# Side-chain replacements in a minibinder against a CoA-binding domain

The target was a CoA-binding domain-containing protein from Elusimicrobiaceae.

Target sequence: MYENKTIAVFGVSADPSKYGYKIFKTLLDKGFRVFGINPKGGQVAGQTVFKELAFLPVKPDVAIMVIPPAALEGAVRQCAAAGVKEIWFQPGAQSAQAHEQAVNAGMEAVDSCFMADNGLW

Starting binder: MKKRKTPDERLAESLKRQIKRLKKIRKNGEENEELEAYIMFLFGYLLYKKEGEKYIKYFKKLFE

Folding the sequences together gives this model.
Amino acid sequence: MYENKTIAVFGVSADPSKYGYKIFKTLLDKGFRVFGINPKGGQVAGQTVFKELAFLPVKPDVAIMVIPPAALEGAVRQCAAAGVKEIWFQPGAQSAQAHEQAVNAGMEAVDSCFMADNGLW
Amino acid sequence: MKKRKTPDERLAESLKRQIKRLKKIRKNGEENEELEAYIMFLFGYLLYKKEGEKYIKYFKKLFE
């Protein structure tokens, strides 16, 4: 279903114990077109991590949020500006306000784990 | 107007589906370490939340 989609993962970190890393690494290993977003930038799993969504070489279709709830408003704004159509808020990365913000911007918003719900784990 | 599921309710429904999936995988003699780790994480996450005790009975039935 998502094999031809471009996916952006917010909250990618170099720490392999963190879900931002696990999600990003699994999507890469499975051959998805996936980009990592983290204000710190850097490299994770051999890939450049971009500081903001606007720096991606292509517009993402799907966004996955693995960031603290306090950061969600800004991330949703980035997704809306980039034309993201579908946004997934991972456990621990959810807020009613961010969900409503995404829906009001015309996105499909899902408060669940992208990997588990799509059988990728 | 239809009631919108809360995020915790949606996660609990997903957890139910993932436990069933893991049971089927194991019945077929296979393992899925990532799915199992996620199930354990989500189970703890829901139990830790403010109303976690009300989910205990719900999840006990899933493991039977």

All structures and binding effects here were computed, not measured, and would need experiments to confirm them.

## The helix faces near target Ala116 and Trp121

With glutamine 18 changed to histidine and glutamate 51 to arginine, the binder was predicted to bind better. On binder helix 1, Gln18 had touched target Ala116 and hydrogen-bonded to its backbone. His18 gave up that bond but rested against both Ala116 and Asp117. Binder Pro7 also settled against target Gln94, Ser95 and Ala96, while Leu11 left target Ser112 and Ser14 lost its bond to target Asp117.

Loop position 51 made no lasting contact, so broader packing may explain the gain, though neither replacement was tested alone. This mutant became the working design.

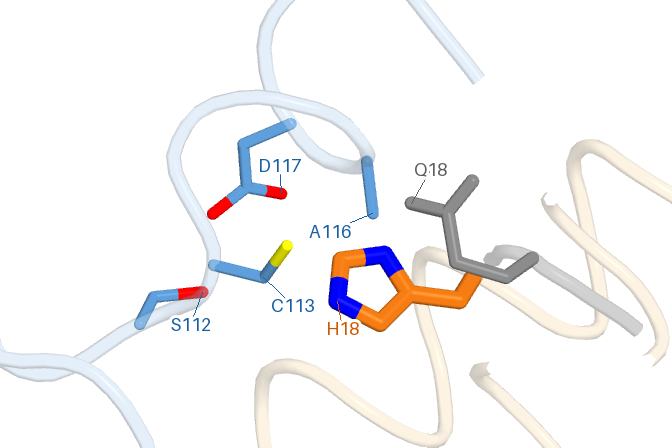
Glutamine 18 to histidine near target Ser112, Cys113, Ala116 and Asp117, with the old side chain gray, the new one orange and target residues blue. Throughout, dashed lines are the polar contacts of just the one model drawn; some don't hold up in repeat predictions, and the text doesn't count them.

Changing phenylalanine 43 to leucine and lysine 50 to glycine gave the target a far looser predicted partner. Neither position held the target before or after, but binder Leu42 lost contact with target Pro91. A smaller hydrophobic side chain and a more flexible loop may have unsettled helix 2. Both replacements were dropped.

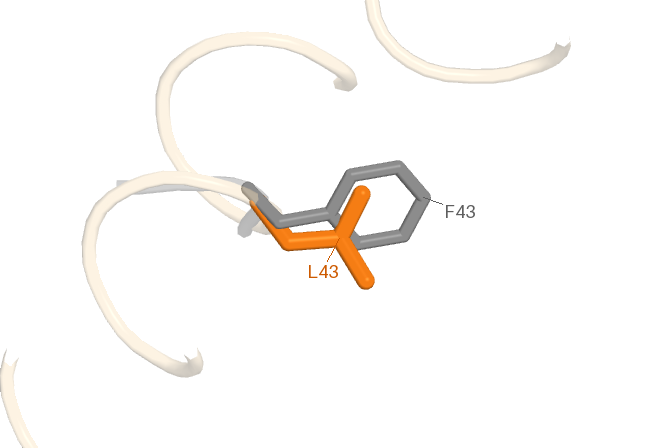
Phenylalanine 43 to leucine, with no target residue near enough to draw.

Relative to the working design, a mutant combining leucine 35 to phenylalanine, alanine 37 to aspartate, methionine 40 to lysine and tyrosine 48 to glutamate was expected to bind better. On helix 2, Leu35 had reached only target Trp121, whereas the larger Phe35 ring also covered Ala116, plausibly burying more nonpolar surface. Position 37 still just grazed target Tyr19, and positions 40 and 48 stayed off the interface.

Binder Leu42 again left target Pro91, so that loss alone was unlikely to explain the previous result. All four replacements were carried forward.

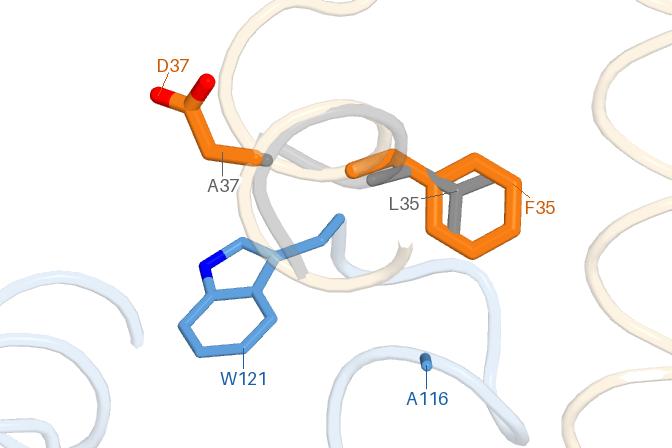
Leucine 35 to phenylalanine and alanine 37 to aspartate, with target Ala116 and Trp121.

After reverting phenylalanine 35 to leucine and lysine 40 to methionine, modelled engagement of the target waned. Leu35 kept target Trp121 but lost Ala116, while position 40 remained out of contact. This supported a role for the ring without excluding one for the lysine, and the working design kept both.

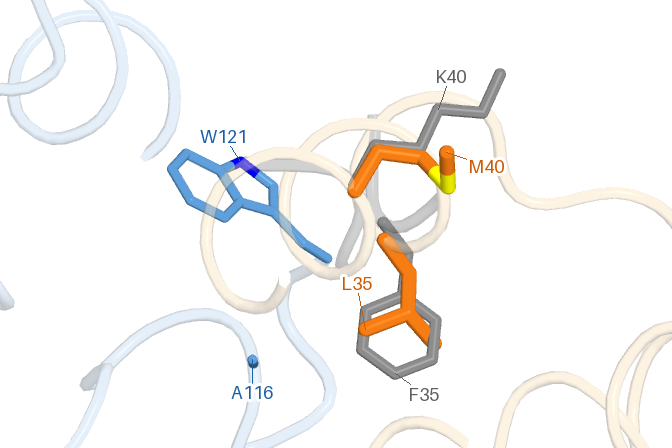
Phenylalanine 35 to leucine and lysine 40 to methionine, with target Ala116 and Trp121.

## The start of helix 1

With proline 7 changed to lysine and aspartate 37 to phenylalanine, predicted binding was far worse. Pro7 had fitted against target Gln94, Ser95, Ala96 and Asp111, but flexible Lys7 retained only Gln94 and Asp111. Nearby, binder Arg10 lost its hydrogen bond to target His99 and its packing against His99 and Asp111.

Phe37 gained contact with target Tyr19 and Lys22, and binder Asn32 added packing with target Trp121. Those additions apparently could not offset the disturbance of helix 1, and the mutant was discarded.

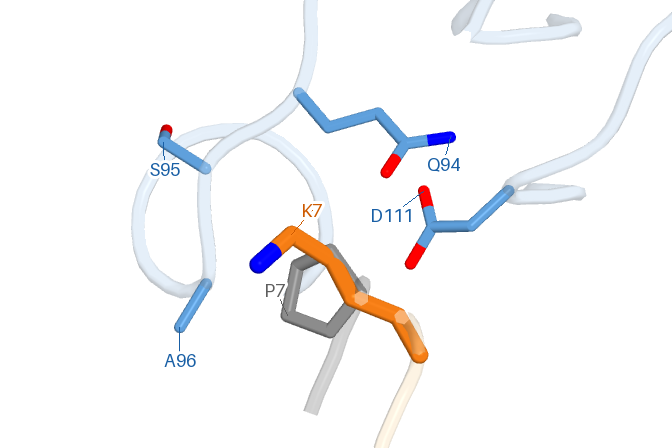
Proline 7 to lysine beside target Gln94, Ser95, Ala96 and Asp111.

Introducing proline 7 to alanine, phenylalanine 35 to leucine, lysine 60 to isoleucine and glutamate 64 to phenylalanine made the binder a looser partner in the model. Ala7 reached only target Asp111, Leu35 lost target Ala116, and binder Arg10 shed the same contacts as before, although His18 gained a hydrogen bond to target Asp117. Positions 60 and 64 lay off the interface. Reduced packing at either 7 or 35 could have been responsible, and nothing was kept.

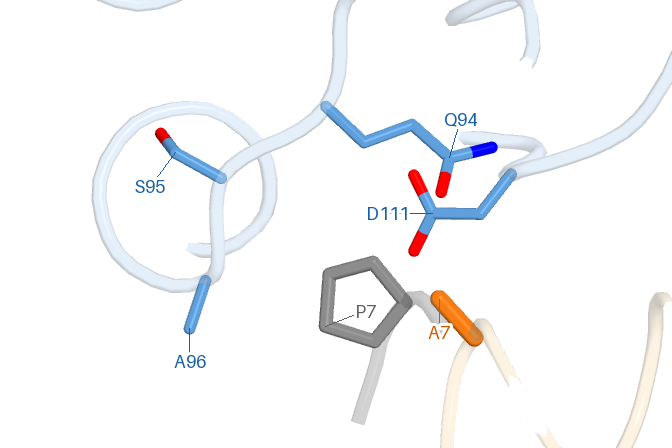
Proline 7 to alanine beside target Gln94, Ser95, Ala96 and Asp111.

Compared with the working design, proline 7 to asparagine plus arginine 17 to lysine was predicted to bind far worse. No reliable complex emerged, so the new contacts were unknown. Asparagine lacks proline's rigid, nonpolar ring. Lysine keeps the charge that Arg17 had used in a salt bridge with target Asp117, but has less reach and no forked head to pair with a carboxylate. Either difference could have mattered, and the pair was rejected.

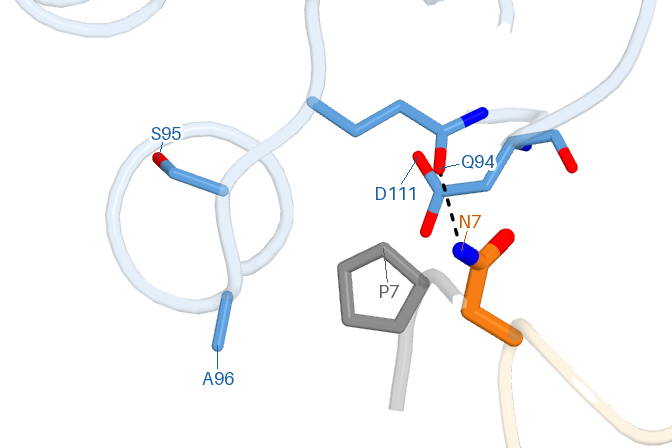
Proline 7 to asparagine, with target Gln94, Ser95, Ala96 and Asp111.

With glutamate 9 changed to aspartate and isoleucine 19 to leucine, computed engagement intensified. Neither helix 1 position had a steady target contact, and binder Arg10 actually lost its hold on target His99, so the contacts did not explain the gain. Leucine generally suits a helix better than isoleucine does, which may have helped. Both replacements joined the working design.

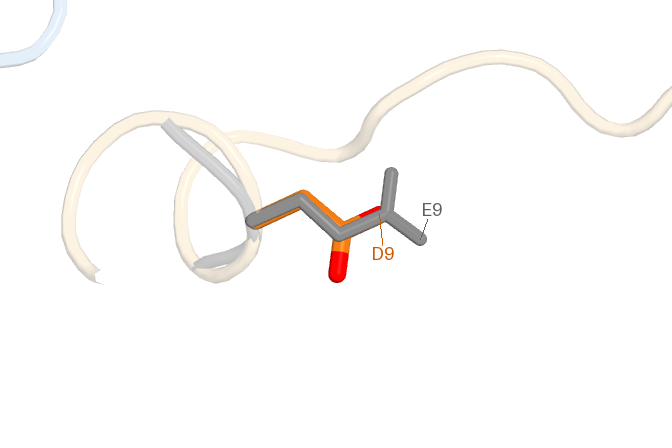
Glutamate 9 to aspartate, with no target residue within drawing range.

## The aromatic face of helix 2 and its surroundings

With tyrosine 38 changed to phenylalanine and phenylalanine 41 to leucine, the binder was expected to bind far worse. Tyr38 had sat centrally among target Tyr19, Pro91, Cys113, Ala116 and Trp121, with binder Phe41 sharing Tyr19 and Pro91. The mutant could not be placed with confidence and was dropped. Removing a hydroxyl and a ring looked conservative, but this patch may depend on a close fit to one or both.

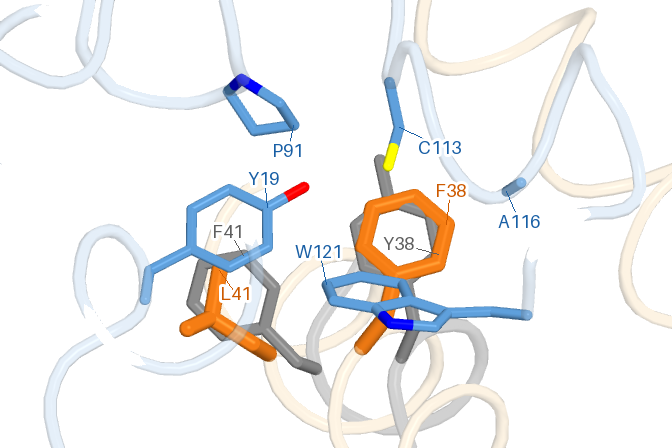
Tyrosine 38 to phenylalanine and phenylalanine 41 to leucine, with target Tyr19, Pro91, Cys113, Ala116 and Trp121.

Building in arginine 10 to glutamate, serine 14 to asparagine, glutamate 34 to aspartate and phenylalanine 35 to glutamate produced a much looser predicted partner. Arg10 had formed a salt bridge with target Asp111, and Glu34 and Phe35 had lain against target Trp121.

The binder now sat elsewhere. Glu10 paired with target Lys25, Glu35 paired with target Arg33, and Asp34 touched target Val58 near the like-charged Asp61. Position 14 was marginal in both arrangements. Reversing a paired charge and putting an acid on a nonpolar patch probably disfavored the original site. The working design stood.

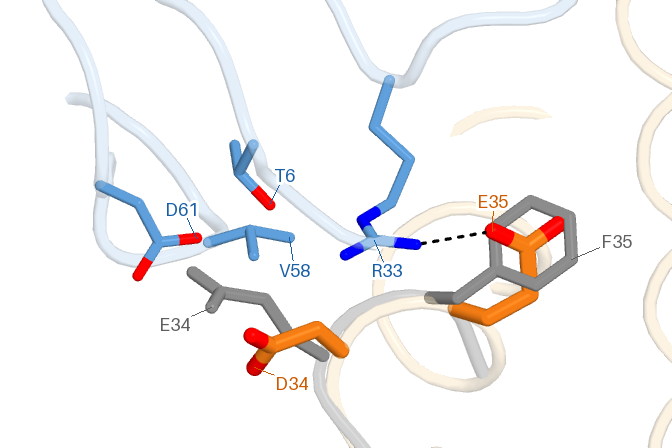
Glutamate 34 to aspartate and phenylalanine 35 to glutamate near target Thr6, Arg33, Val58 and Asp61, with the old binder overlaid on the new pose.

Relative to the working design, alanine 12 to valine with tyrosine 58 to glutamate was computed to bind better. These positions, on helices 1 and 3, had no stable target contact before or after, but binder Arg10 regained packing against target His99. An indirect adjustment of the helices was one possible cause. Both replacements were retained.

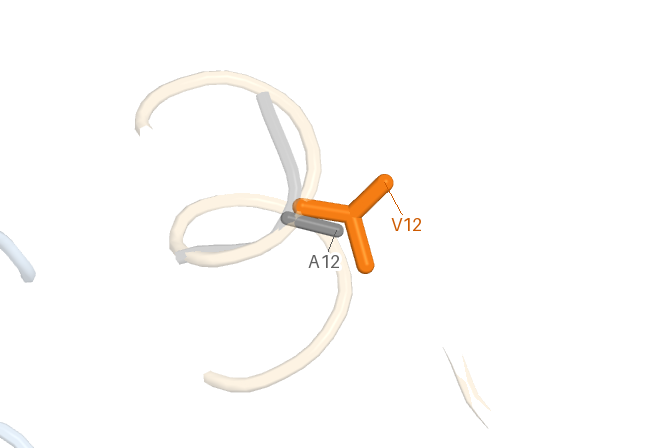
Alanine 12 to valine, with no target residue close enough to show.

For the mutant carrying arginine 4 to methionine and tyrosine 38 to asparagine, predicted engagement fell sharply. The model gave no dependable binding arrangement. Arg4, in a loop, had only brushed target Glu100, so the likelier cause was that small, polar asparagine could not fill the space Tyr38 had occupied between target Pro91 and Trp121. Neither replacement was kept.

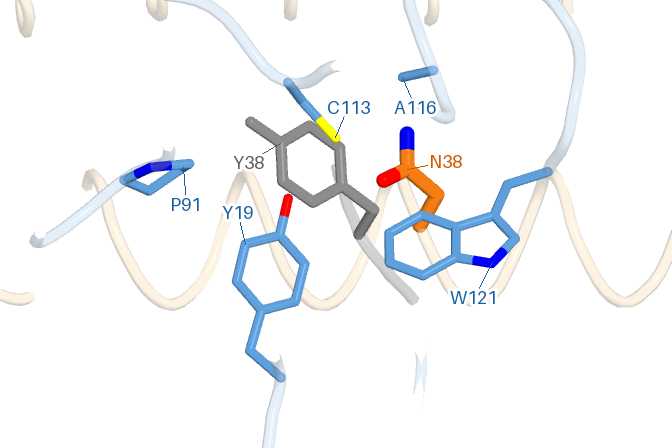
Tyrosine 38 to asparagine, with target Tyr19, Pro91, Cys113, Ala116 and Trp121.

## The interface edges and the target's Pro91 loop

With proline 7 changed to leucine and asparagine 32 to aspartate, the binder was modelled as binding far worse. Its position on the target became uncertain. Leucine is nonpolar but may not have reproduced proline's compact fit beside target Gln94 through Ala96. Binder loop residue Asn32 had hydrogen-bonded to the backbone of target Trp121, and aspartate could not substitute if that bond needed a side-chain donor. The pair was discarded.

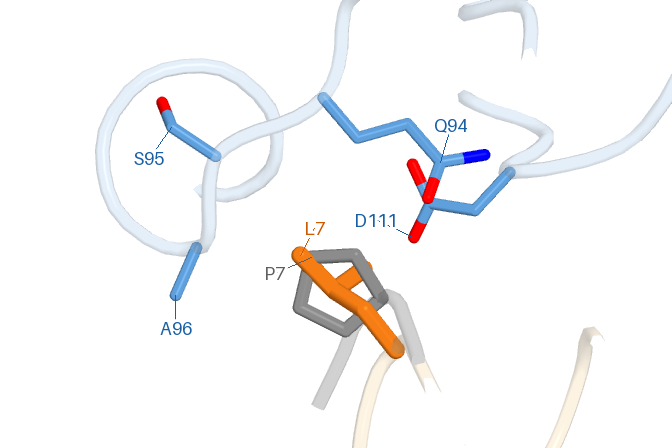
Proline 7 to leucine, with target Gln94, Ser95, Ala96 and Asp111.

Changing leucine 11 to asparagine and phenylalanine 41 to tyrosine left the target with an essentially unchanged partner, by prediction. Leu11 had packed against target Pro91 and Gln94, whereas Asn11 hydrogen-bonded to Gln94. Tyr41 kept target Tyr19 and exchanged packing with Pro91 for a bond to its backbone. The polar gains seemed to balance the lost packing, and the working design stayed as it was.

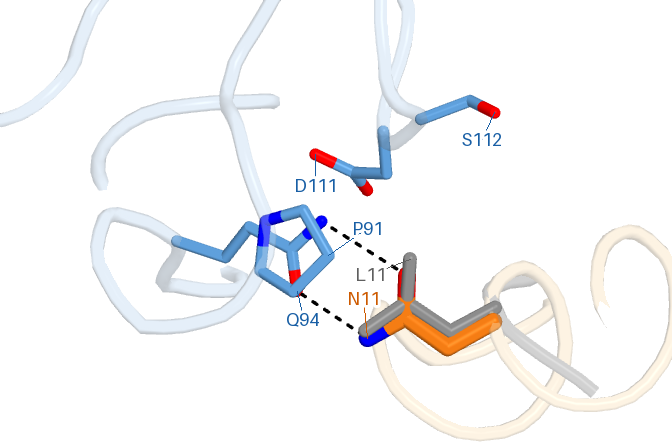
Leucine 11 to asparagine near target Pro91, Gln94, Asp111 and Ser112.

Against the working design, arginine 10 to alanine with leucine 11 to histidine was expected to bind worse. Ala10 lost the salt bridge to target Asp111 and the contact with His99. His11 bonded to the backbone of target Phe89 and touched Gln90, Pro91, Asp111 and Ser112. Binder Asp8 and Tyr45 also gained hydrogen bonds to target Gln94, as did Arg17 to target Ser112.

Polar groups must shed water to form such bonds, so these may have returned too little to cover the lost salt bridge. The mutant was set aside.

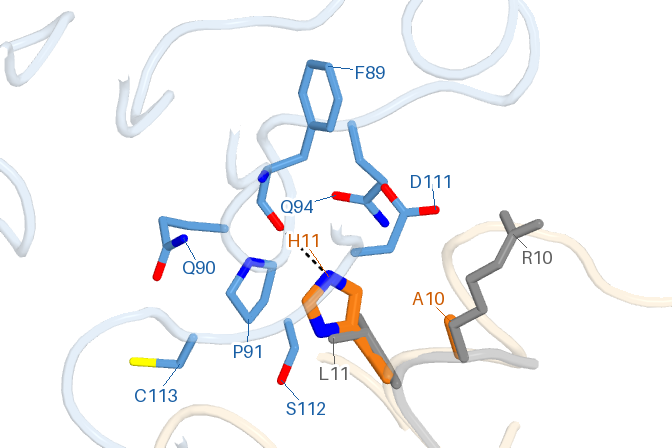
Leucine 11 to histidine and arginine 10 to alanine, with target residues including Phe89, Pro91, Gln94 and Asp111.

## The contacts at target Asp117, Trp121 and Gly92

After leucine 11 to phenylalanine, arginine 17 to alanine, glutamate 34 to tyrosine and tyrosine 45 to serine, computed engagement waned greatly. No trustworthy complex was obtained. Alanine could not supply the salt bridge to target Asp117, and serine lacked the ring that had covered target Pro91 and Gly92. Added bulk at binder positions 11 and 34 may also have interfered. None of these was carried forward.

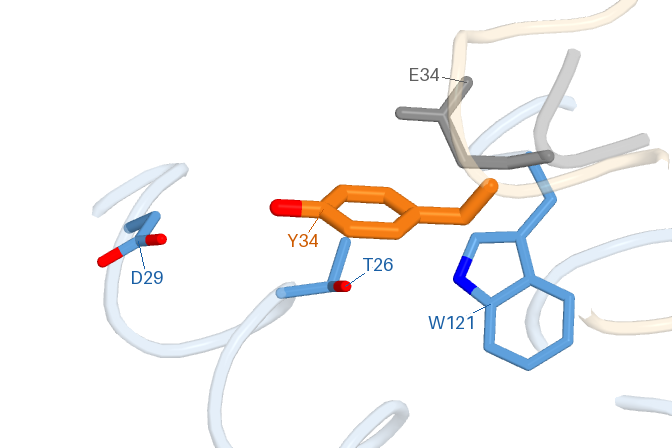
Glutamate 34 to tyrosine, with target Thr26, Asp29 and Trp121.

With arginine 17 changed to glutamate and phenylalanine 35 to tyrosine, predicted binding was much worse. Tyr35 preserved the contacts with target Ala116 and Trp121, but Glu17 lost the salt bridge to target Asp117. Binder Pro7 slipped from target Ser95 and Ala96, and Arg10 from target His99, although His18 gained a bond to Asp117. Charge reversal near that target acid was the likelier cause, and the mutant was rejected.

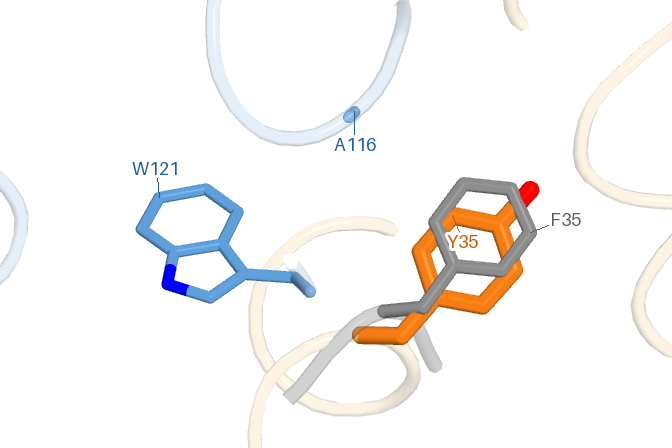
Phenylalanine 35 to tyrosine beside target Ala116 and Trp121.

Introducing asparagine 32 to leucine and phenylalanine 41 to methionine yielded a looser modelled partner. Leu32, with no polar side-chain group, lost the bond to the backbone of target Trp121 and only skimmed that residue. Met41 still reached target Tyr19 and Pro91, but binder Tyr38 lost contact with Tyr19. The missing bond or the less rigid side chain at 41 could have accounted for this. Both replacements were dropped.

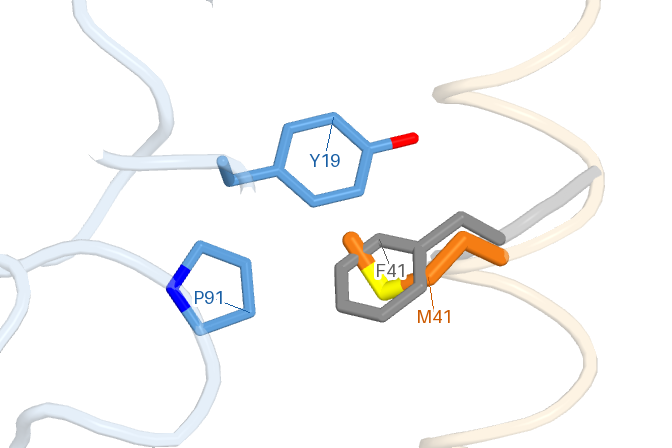
Phenylalanine 41 to methionine beside target Tyr19 and Pro91.

Relative to the working design, arginine 4 to histidine with tyrosine 45 to isoleucine was predicted to bind far worse. His4 lost only a glancing contact with target Glu100. Ile45 kept target Pro91 but lost both the packing and the backbone hydrogen bond at Gly92, which seemed the more serious change.

Binder Asp37 and Tyr38 gained backbone hydrogen bonds to target Tyr19, while helix 1 lost packing against target Ser95, His99 and Asp117, suggesting that the binder had shifted. The mutant was not adopted.

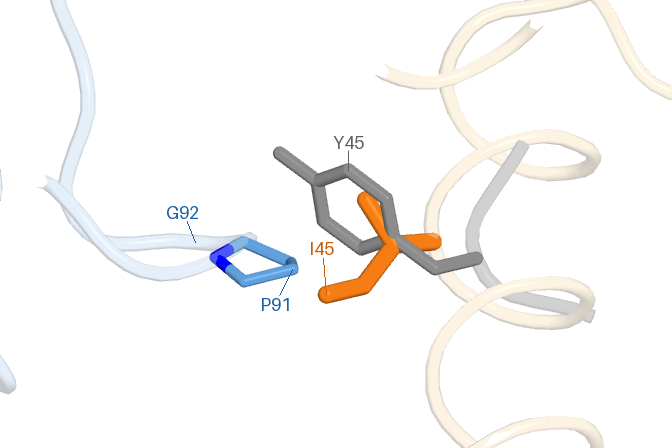
Tyrosine 45 to isoleucine beside target Pro91 and Gly92.

## The whole interface

The best design was the working design reached with Val12 and Glu58, and it was predicted to bind far better than the start. It also carried Asp9, His18, Leu19, Phe35, Asp37, Lys40, Glu48 and Arg51, and its interface was modelled with confidence.

Final binder: MKKRKTPDDRLVESLKRHLKRLKKIRKNGEENEEFEDYIKFLFGYLLEKKRGEKYIKEFKKLFE

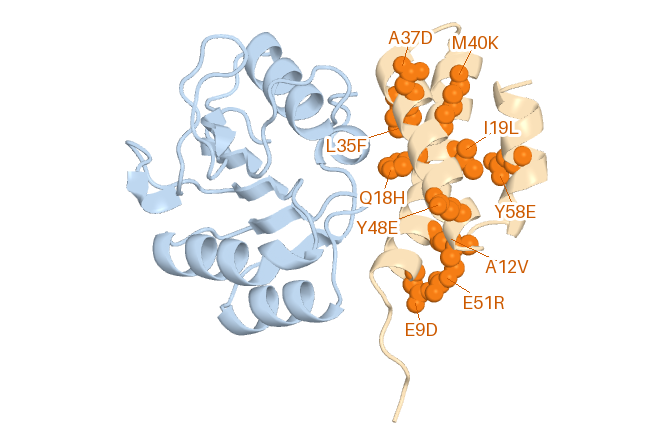
The final complex, with the target pale blue, the binder pale orange and side chains that differ from the start as orange spheres.

The predictions favored an aromatic face on binder helix 2: Phe35 over target Ala116 and Trp121, Tyr38 in the center, Phe41 against target Tyr19 and Pro91, and Tyr45 reaching the backbone of target Gly92. Tyrosine at 41 was tolerated when paired with asparagine in place of Leu11.

On helix 1, they favored compact Pro7, arginines at 10 and 17 opposite target Asp111 and Asp117, and His18 against target Ala116 and Asp117. Binder Arg21 and Asn32 supplied hydrogen bonds to the backbone of target Trp121. Positions off the interface also mattered, in both directions.

The predictions argued against replacing Pro7, neutralizing or reversing the charges at 10 and 17, removing the amide at 32, or trading the interface rings for smaller side chains, even when new contacts appeared elsewhere. Because every mutant combined replacements, each of these single-position preferences remained an inference.